# Study guide: a nanobody on an RNase-regulator domain

What kind of surface must a binder satisfy when greasy and acidic patches lie side by side? That is the problem posed by the Regulator of ribonuclease activity B domain-containing protein from Actinomycetota. On the target, L28, V38, L39 and F41 offer hydrophobic surface. Close by, D70, D71, E72, E109, D111 and E114 supply negative charge, and the loop A73-G74-P75-M76 adds a small, mostly nonpolar ledge. A good binder has to serve all of these at once.

The binder is a nanobody, which meets its target mainly through three loops, CDR1, CDR2 and CDR3. Residues are numbered sequentially along each chain. Both the structures and the effects described here are computed, judged at the modelled interface, and not measured in a laboratory.

The target sequence: MWLLDRLRKAPPAPAEADRLMLRQLESLGANLTRPRHVLHFLYFADETHARSAAQAIDRAGYEVTVSPPDDEAGPMWSVRAEATRVVDATTVDAFRSWFERVAAEHTGEYDGWEAAAQP

The starting nanobody, the first best design so far: QVQLVETGGGLVQAGGSLRLSCVASGGTVSLIRMGWFRQAPGKERDFVAGILRIAEKTYYQDSVKGRFTISRDNAKNTVYLQMNSLKPEDTAVYYCKARIVVTLGSLELEDVWGRGTLVTVSS

The predicted pose of the binder on its target:
Amino acid sequence: MWLLDRLRKAPPAPAEADRLMLRQLESLGANLTRPRHVLHFLYFADETHARSAAQAIDRAGYEVTVSPPDDEAGPMWSVRAEATRVVDATTVDAFRSWFERVAAEHTGEYDGWEAAAQP
Amino acid sequence: QVQLVETGGGLVQAGGSLRLSCVASGGTVSLIRMGWFRQAPGKERDFVAGILRIAEKTYYQDSVKGRFTISRDNAKNTVYLQMNSLKPEDTAVYYCKARIVVTLGSLELEDVWGRGTLVTVSS
């Protein structure tokens, strides 16, 4: 009883936030054993870093879009990666680790993922 | 259909403050990034402030830096603009914009605009 009272005291760690997102997908009817469309969002300080990261992401099998800064992102170049993949606890841990590393190596930031609730 | 609705506009004296709110409703959506824009009479719509999904990443037009603060509450799908030290040149219709992902079907990225809220700053 005492342990359950403490579970909601701090913001969730990134891995726990990802677990909450997976549970939300299931609540919307997702079958997590099925491949689904997934998007990943990254931001980089300049075009050179964005395109360098985009090459690495493309070689990993993602469809990649590089976009110049718009006003909401300030000076940041946007990179969006997408794929159709199984998205579950194991694969999410793996791609979060991978995208965070790629972002850091190219002086950027991983801004998370979204996945279709269907199938 | 996703809708953005701005509230909090009105008439205020120069030097005063207002807080604008923008609530996203409708559909199963994620807010990828959000911003405030404004259109003064006879002028083009201009960027004011933007916020990424990670709350500490914010951007401001130079003329509002230090006076305006953008924030978001992801649990409420709401973005705010705190406007302090208002000047007559801040008079405009203020619009909320969001880049969204609709997650219930196929993933699609869209830009959605609110209807606007009028801010009038009198001298």

1. Do the CDR1 swaps I32M and R33Q together strengthen or weaken the complex with the target? They are predicted to weaken it. In the start, I32 sits against the target's F41, while R33 hydrogen-bonds to Y43, pairs with D70 and rests on E72. M32 finds no lasting partner, and Q33 keeps only the Y43 bond. Q is uncharged, so the lost pairing with D70 probably contributes. The pose also shifts, and S30 loses E114. The start remains the best design so far.

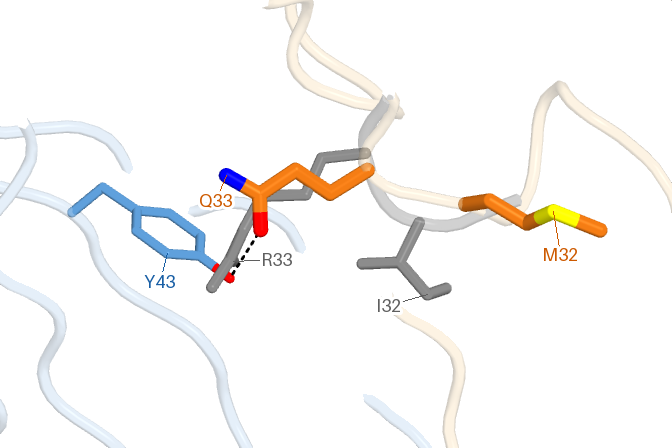
Close-up of R33Q and I32M, with the old side chains gray, the new ones orange and the target's Y43 blue; the old binder is laid onto the new pose. Each close-up shows one of several predicted models, with close polar atoms joined by dashes; a bond that most other predictions lack is treated as absent in the text.

2. Do the CDR2 swaps L52F and R53V reduce binding to the target? Yes, by a large predicted margin. L52 touches the target's Y43 and A73; R53 hydrogen-bonds to the backbone of W113 and forms a salt bridge with E114. The new side chains cannot be placed reliably, so their contacts can't be read. One likely factor is that V53 has no charge to offer E114. The start is still the one to beat.

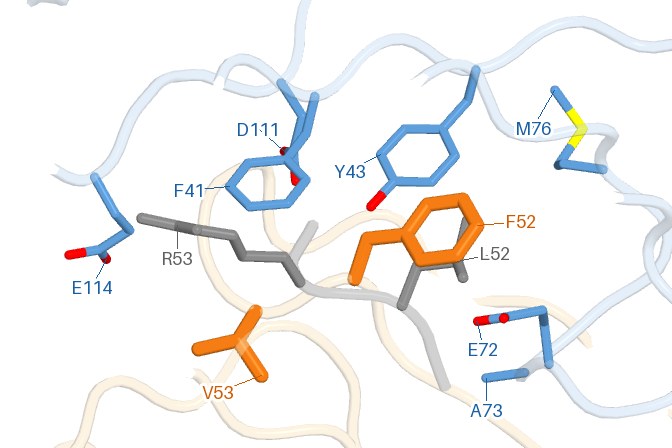
Close-up of L52F and R53V, with target residues F41, Y43, E72, A73, M76, D111 and E114.

3. What consequence do S30K in CDR1 and L107R in CDR3 have for the binding of the binder to the target? Binding is predicted to become much weaker. L107 lies across the target's H37, V38, L39, A115 and A116, but R107 keeps only H37, with a hydrogen bond. K30 stays against E114 yet trades its hydrogen bond there for one to Q24. A charged side chain probably suits the greasy patch under position 107 poorly. The start carries forward again.

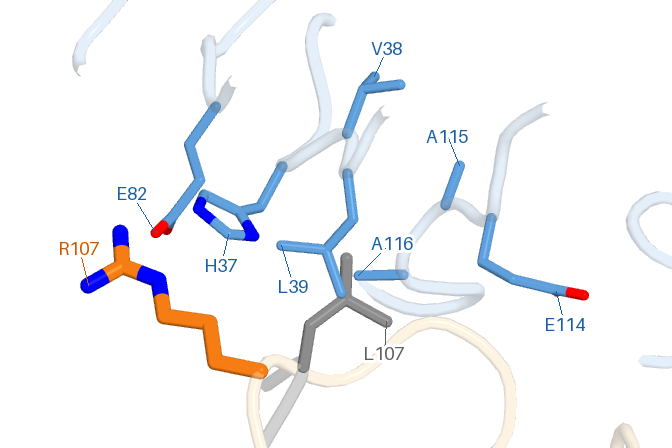
Close-up of L107R, with target residues H37, V38, L39, E82, E114, A115 and A116.

4. True or false: I32V and L107V, in CDR1 and CDR3, make the nanobody a weaker binder of the target. False; predicted binding barely shifts. V32 still meets F41 and adds E114. V107 keeps H37, L39 and A115, gains E114 and a backbone hydrogen bond to H37, and gives up V38 and A116. The pose moves, with L104 gaining contacts at A117 and Q118 as L109 leaves R80. V is smaller but still hydrophobic, which may be why little changes. The start is kept.

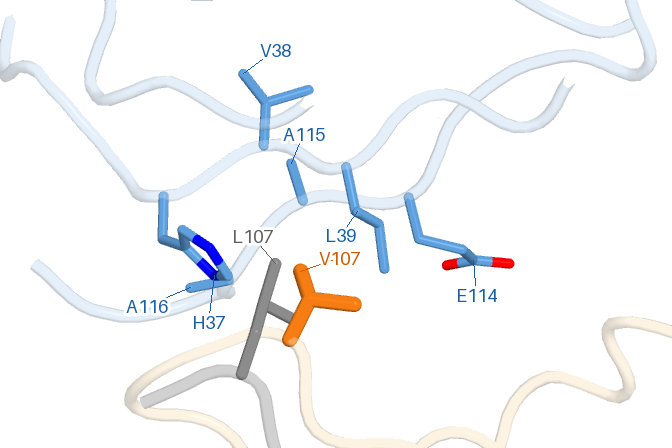
Close-up of L107V, with target residues H37, V38, L39, E114, A115 and A116.

5. Does combining S30K in CDR1 with Y59V in CDR2 strengthen or weaken the complex with the target? The prediction is that it weakens it. Y59 covers the target's A73, G74, P75 and M76, whereas V59 reaches only P75 and M76. K30 again swaps its E114 hydrogen bond for one to Q24. V's smaller size plausibly explains the lost loop contacts, though the two swaps' shares can't be separated. The start stays in place.

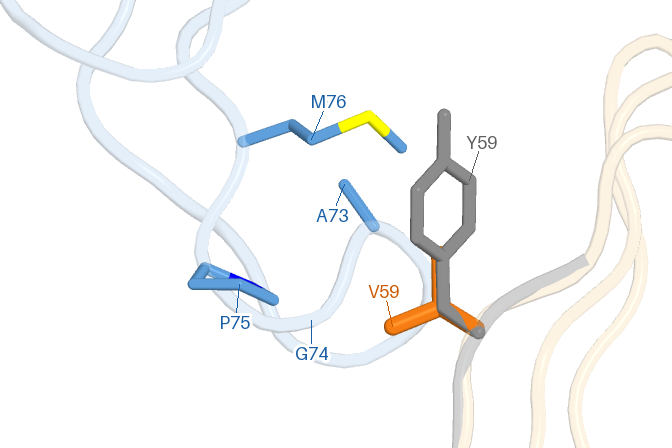
Close-up of Y59V, with target residues A73, G74, P75 and M76; the old binder is laid onto the new pose.

6. Do G35L, at the end of CDR1, and L107F in CDR3 reduce binding to the target? Yes, they are predicted to reduce it. G35 makes only marginal contact with E72, and L35 does little more, grazing D71 and E72. F107 holds H37, L39, A115 and A116, exchanging V38 for E114. The pose shifts, however: S30 loses E114 and K97 no longer rests on E72. Those losses may matter more than anything at position 107 itself. The start remains the reference.

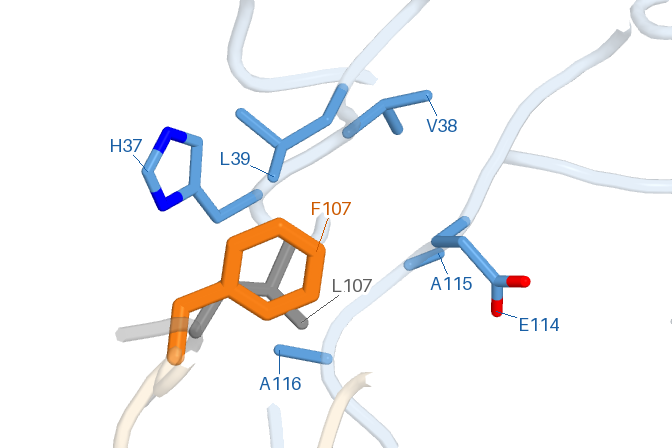
Close-up of L107F, with target residues H37, V38, L39, E114, A115 and A116.

7. What consequence do the neighboring CDR2 swaps R53K and I54S have for the binding of the binder to the target? Binding is predicted to become stronger. K53 keeps the salt bridge with E114, touches G112, and makes a backbone hydrogen bond to D111 in place of R53's bond to the backbone of W113. I54 leans on D111 and bonds to it through its backbone; S54 keeps the backbone bond and adds one from its side chain. A polar S probably suits acidic D111 better than a greasy I. This variant becomes the best design so far, carrying K53 and S54 forward.

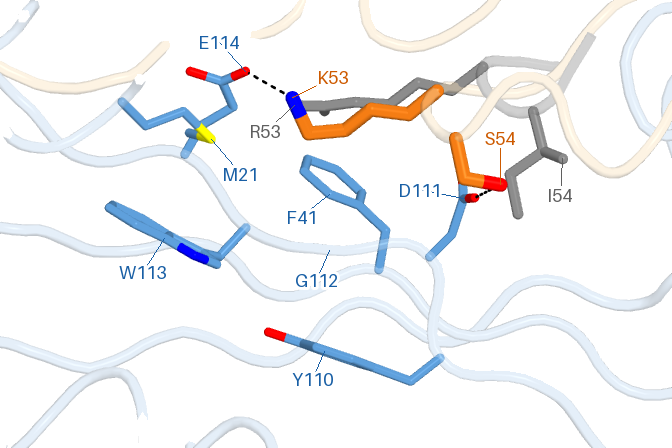
Close-up of R53K and I54S, with target residues M21, F41, Y110, D111, G112, W113 and E114.

8. True or false: R33W in CDR1 and S106L in CDR3 make the nanobody a weaker binder of the target. False; predicted binding hardly changes. R33 now bonds to S78 as well as Y43, pairs with D70 and touches E72. W33 gives up the pairing but spreads over D71, E72 and A73 and hydrogen-bonds to E72. L106 settles on H37, which S106 only grazes. The broad aromatic W may compensate for the missing charge. The K53/S54 design carries on.

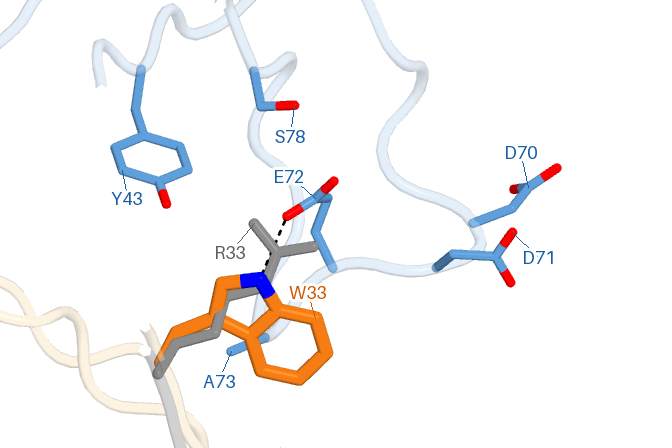
Close-up of R33W, with target residues Y43, D70, D71, E72, A73 and S78.

9. Do R33I in CDR1 and Y59Q in CDR2 strengthen or weaken the complex with the target? They are predicted to weaken it greatly. I33 keeps only a marginal touch on Y43, losing the hydrogen bonds, the D70 salt bridge and E72. Q59 retains P75 and M76 but not A73 or G74. I is uncharged and cannot pair with D70, a likely part of the cost. The best design so far is unchanged.

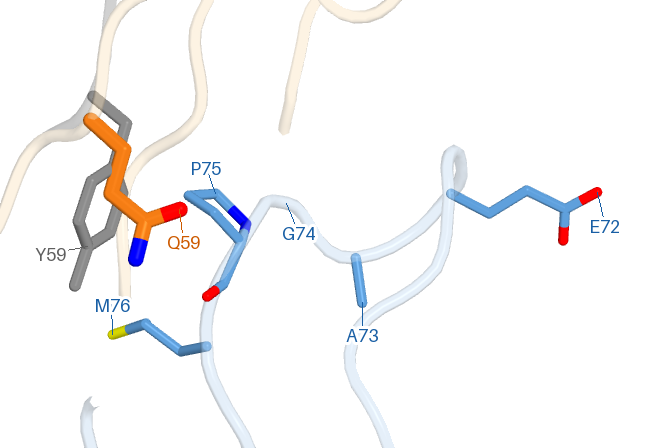
Close-up of Y59Q, with target residues E72, A73, G74, P75 and M76.

10. Do the CDR3 swaps G105E and L107F reduce binding to the target? No, binding is predicted to hold about level. G105 merely grazes A116, and E105 merely grazes Q118. F107 loses V38 and a backbone hydrogen bond to H37, but still covers H37, L39, A115 and A116 and adds E114. Elsewhere, the binder's D73 gains a salt bridge with the target's K9. F is large and hydrophobic, so it can probably still serve this patch. Neither swap is carried forward.

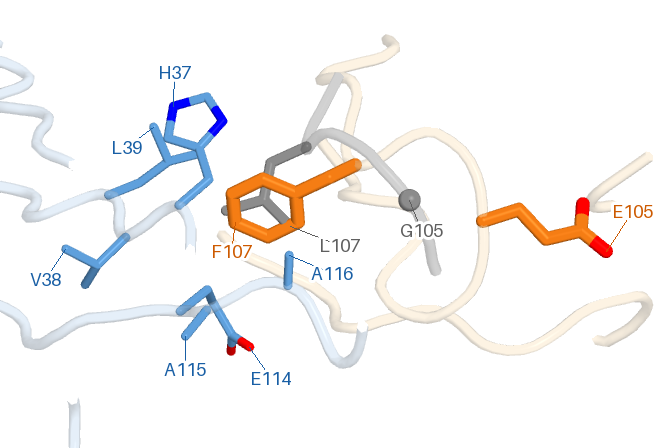
Close-up of L107F and G105E, with target residues H37, V38, L39, E114, A115 and A116.

11. What consequence do G105M and L109V, both in CDR3, have for the binding of the binder to the target? Binding is predicted to become weaker. M105 gains a contact with Q118, but V109 only grazes L39 and R80, where L109 rests firmly on R80. T28 also loses L28. The shorter V probably reaches less well, and the gain at Q118 does not make up for the losses. The K53/S54 design stays in front.

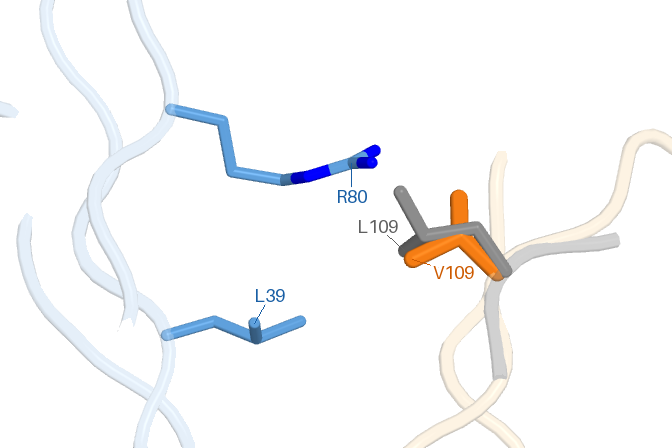
Close-up of L109V, with target residues L39 and R80.

12. True or false: I32L in CDR1 and I51Y in CDR2 make the nanobody a weaker binder of the target. True, and the predicted loss is large. Yet L32 keeps both F41 and E114, and Y51 grazes E72 just as I51 does. The pose shifts, costing K53 its backbone bond to D111 and its packing against E114. The contacts don't show which swap is responsible. Neither is kept.

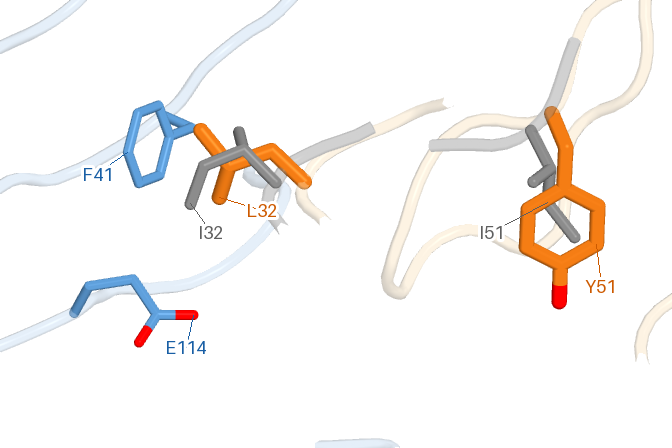
Close-up of I32L and I51Y, with target residues F41 and E114.

13. Does pairing R33P in CDR1 with Y59F in CDR2 strengthen or weaken the complex with the target? It is predicted to weaken it severely. P33 only grazes Y43 and D111, with no bond to Y43 or S78 and no pairing with D70. F59 stays aromatic but holds just P75 and M76. The pose moves, and I32 loses F41. The missing charge at 33 is a probable contributor. The best design so far stands.

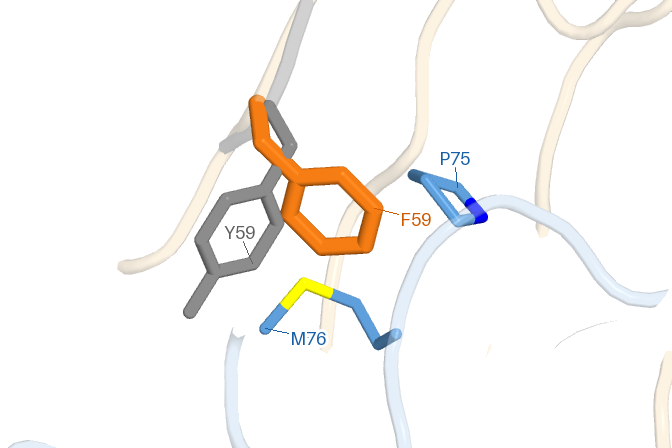
Close-up of Y59F, with target residues P75 and M76; the old binder is laid onto the new pose.

14. Do I32L in CDR1 and G50Y in CDR2 reduce binding to the target? Yes, with a large predicted drop. L32 has no lasting contact here, while Y50 reaches P75, where G50 only grazes E72. The pose shifts and R33 loses its salt bridge with D70. The bulk of Y in place of G may help cause the shift, but the swaps aren't separated. The K53/S54 design is retained.

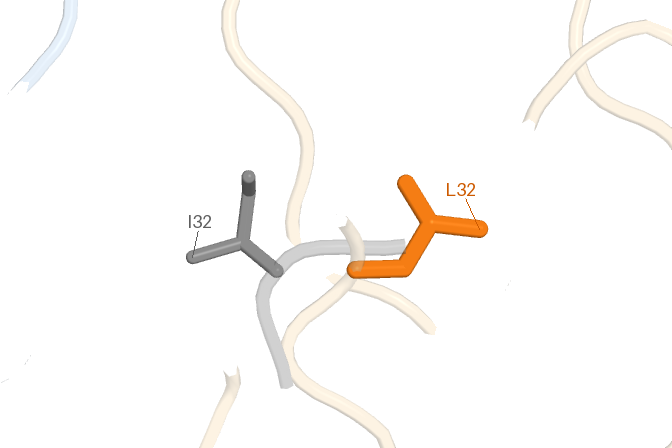
Close-up of I32L, with no target residue close enough to be drawn; the old binder is laid onto the new pose.

15. What consequence do G35K in CDR1 and G105S in CDR3 have for the binding of the binder to the target? Binding is predicted to become far weaker. K35 gains a salt bridge with E72, a hydrogen bond to its backbone and contact with A73; S105 barely meets Q118. But the pose shifts: R33 turns to F41 and D111, T28 loses L28, and S30 loses E114. Opposite charges explain the new E72 pairing, but the contacts don't fully explain so large a loss. The best design so far is unaltered.

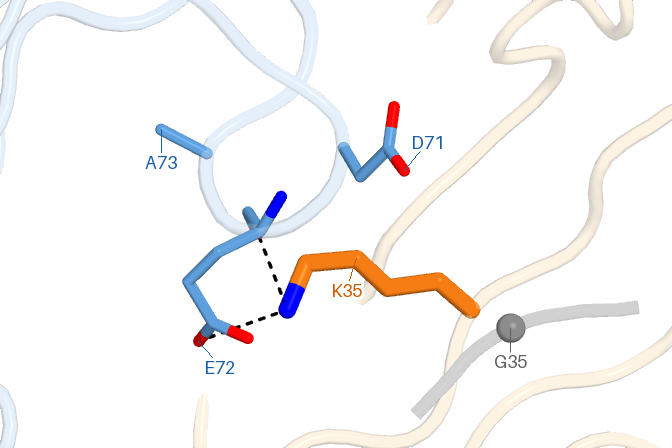
Close-up of G35K, with target residues D71, E72 and A73.

16. True or false: L52R in CDR2 and T103L in CDR3 make the nanobody a weaker binder of the target. False; it is predicted to become a stronger one. L52 touches Y43 and A73, while R52 keeps Y43 and forms salt bridges with E109 and D111. L103 preserves T103's backbone bond to A117 and adds contact with L28. Positive R probably suits this acidic spot. Some contacts go, including R33's bond to S78 and S54's backbone bond to D111. This variant becomes the best design so far.

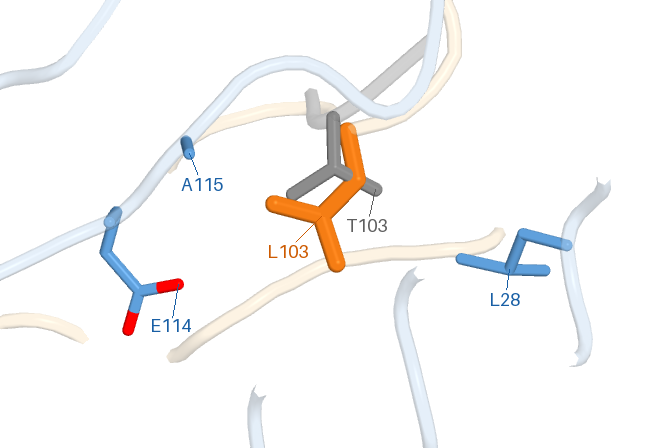
Close-up of T103L, with target residues L28, E114 and A115.

17. Do A55G in CDR2 and L107A in CDR3 strengthen or weaken the complex with the target? They are predicted to weaken it. Position 55 has no lasting target contact before or after. L107 covers H37, V38, L39, A115 and A116, but A107 keeps only A116, although S106 gains a backbone bond to H37. A is probably too small to fill the patch. The variant is set aside.

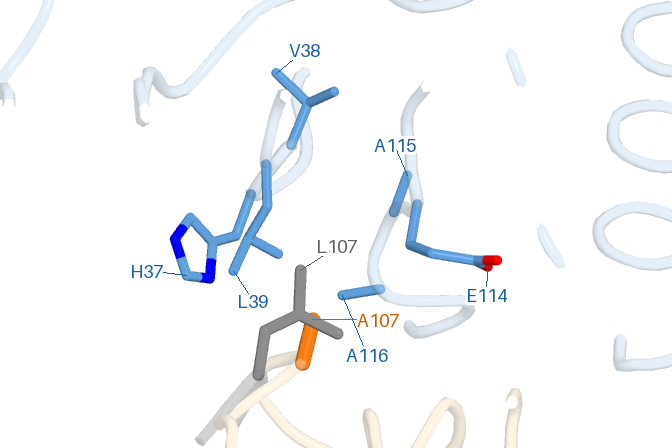
Close-up of L107A, with target residues H37, V38, L39, E114, A115 and A116.

The overall best is therefore the design carrying R53K, I54S, L52R and T103L, with a large predicted improvement over the start: QVQLVETGGGLVQAGGSLRLSCVASGGTVSLIRMGWFRQAPGKERDFVAGIRKSAEKTYYQDSVKGRFTISRDNAKNTVYLQMNSLKPEDTAVYYCKARIVVLLGSLELEDVWGRGTLVTVSS

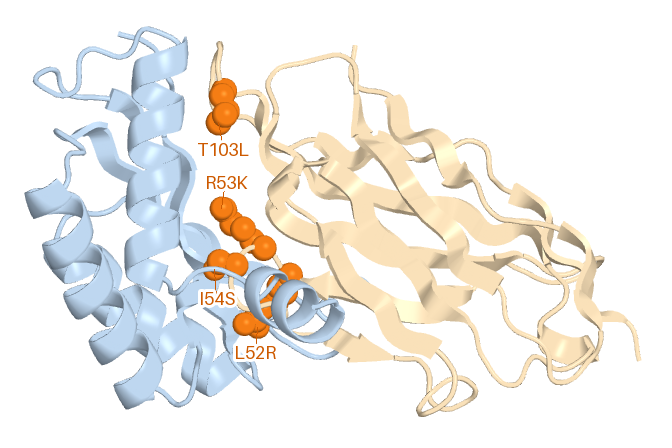
The whole final complex, with the target pale blue, the binder pale orange and the side chains that differ from the start shown as orange spheres.

What does this target want from a binder? The predictions favor positive charge in CDR2 facing the acidic residues: R52 toward E109 and D111, and K53 toward E114, with a small polar S54 beside D111. In CDR1, R33 serves D70 and Y43. W is tolerated there in the one pairing tried, while Q, I and P all appear in weaker variants.

The greasy patch around H37, L39 and A115 favors a hydrophobic side chain at 107. L serves well, and V can hold level. F holds level in one pairing and accompanies a loss in another, while R and A both accompany losses. L103 adds hydrophobic contact at L28, and L109 looks worth keeping near F41 and R80. At 59, Y covers the whole A73-to-M76 ledge; V, Q and F each cover less, always in weaker variants.

Caution is sensible at I32, where V is tolerated but both L variants fall sharply, and at G35, where neither L nor K helps despite K's new contacts. Every variant here combines two swaps, so these lessons about single positions remain inferences. The predictions also favor checking that a new contact doesn't shift the pose and cost established ones.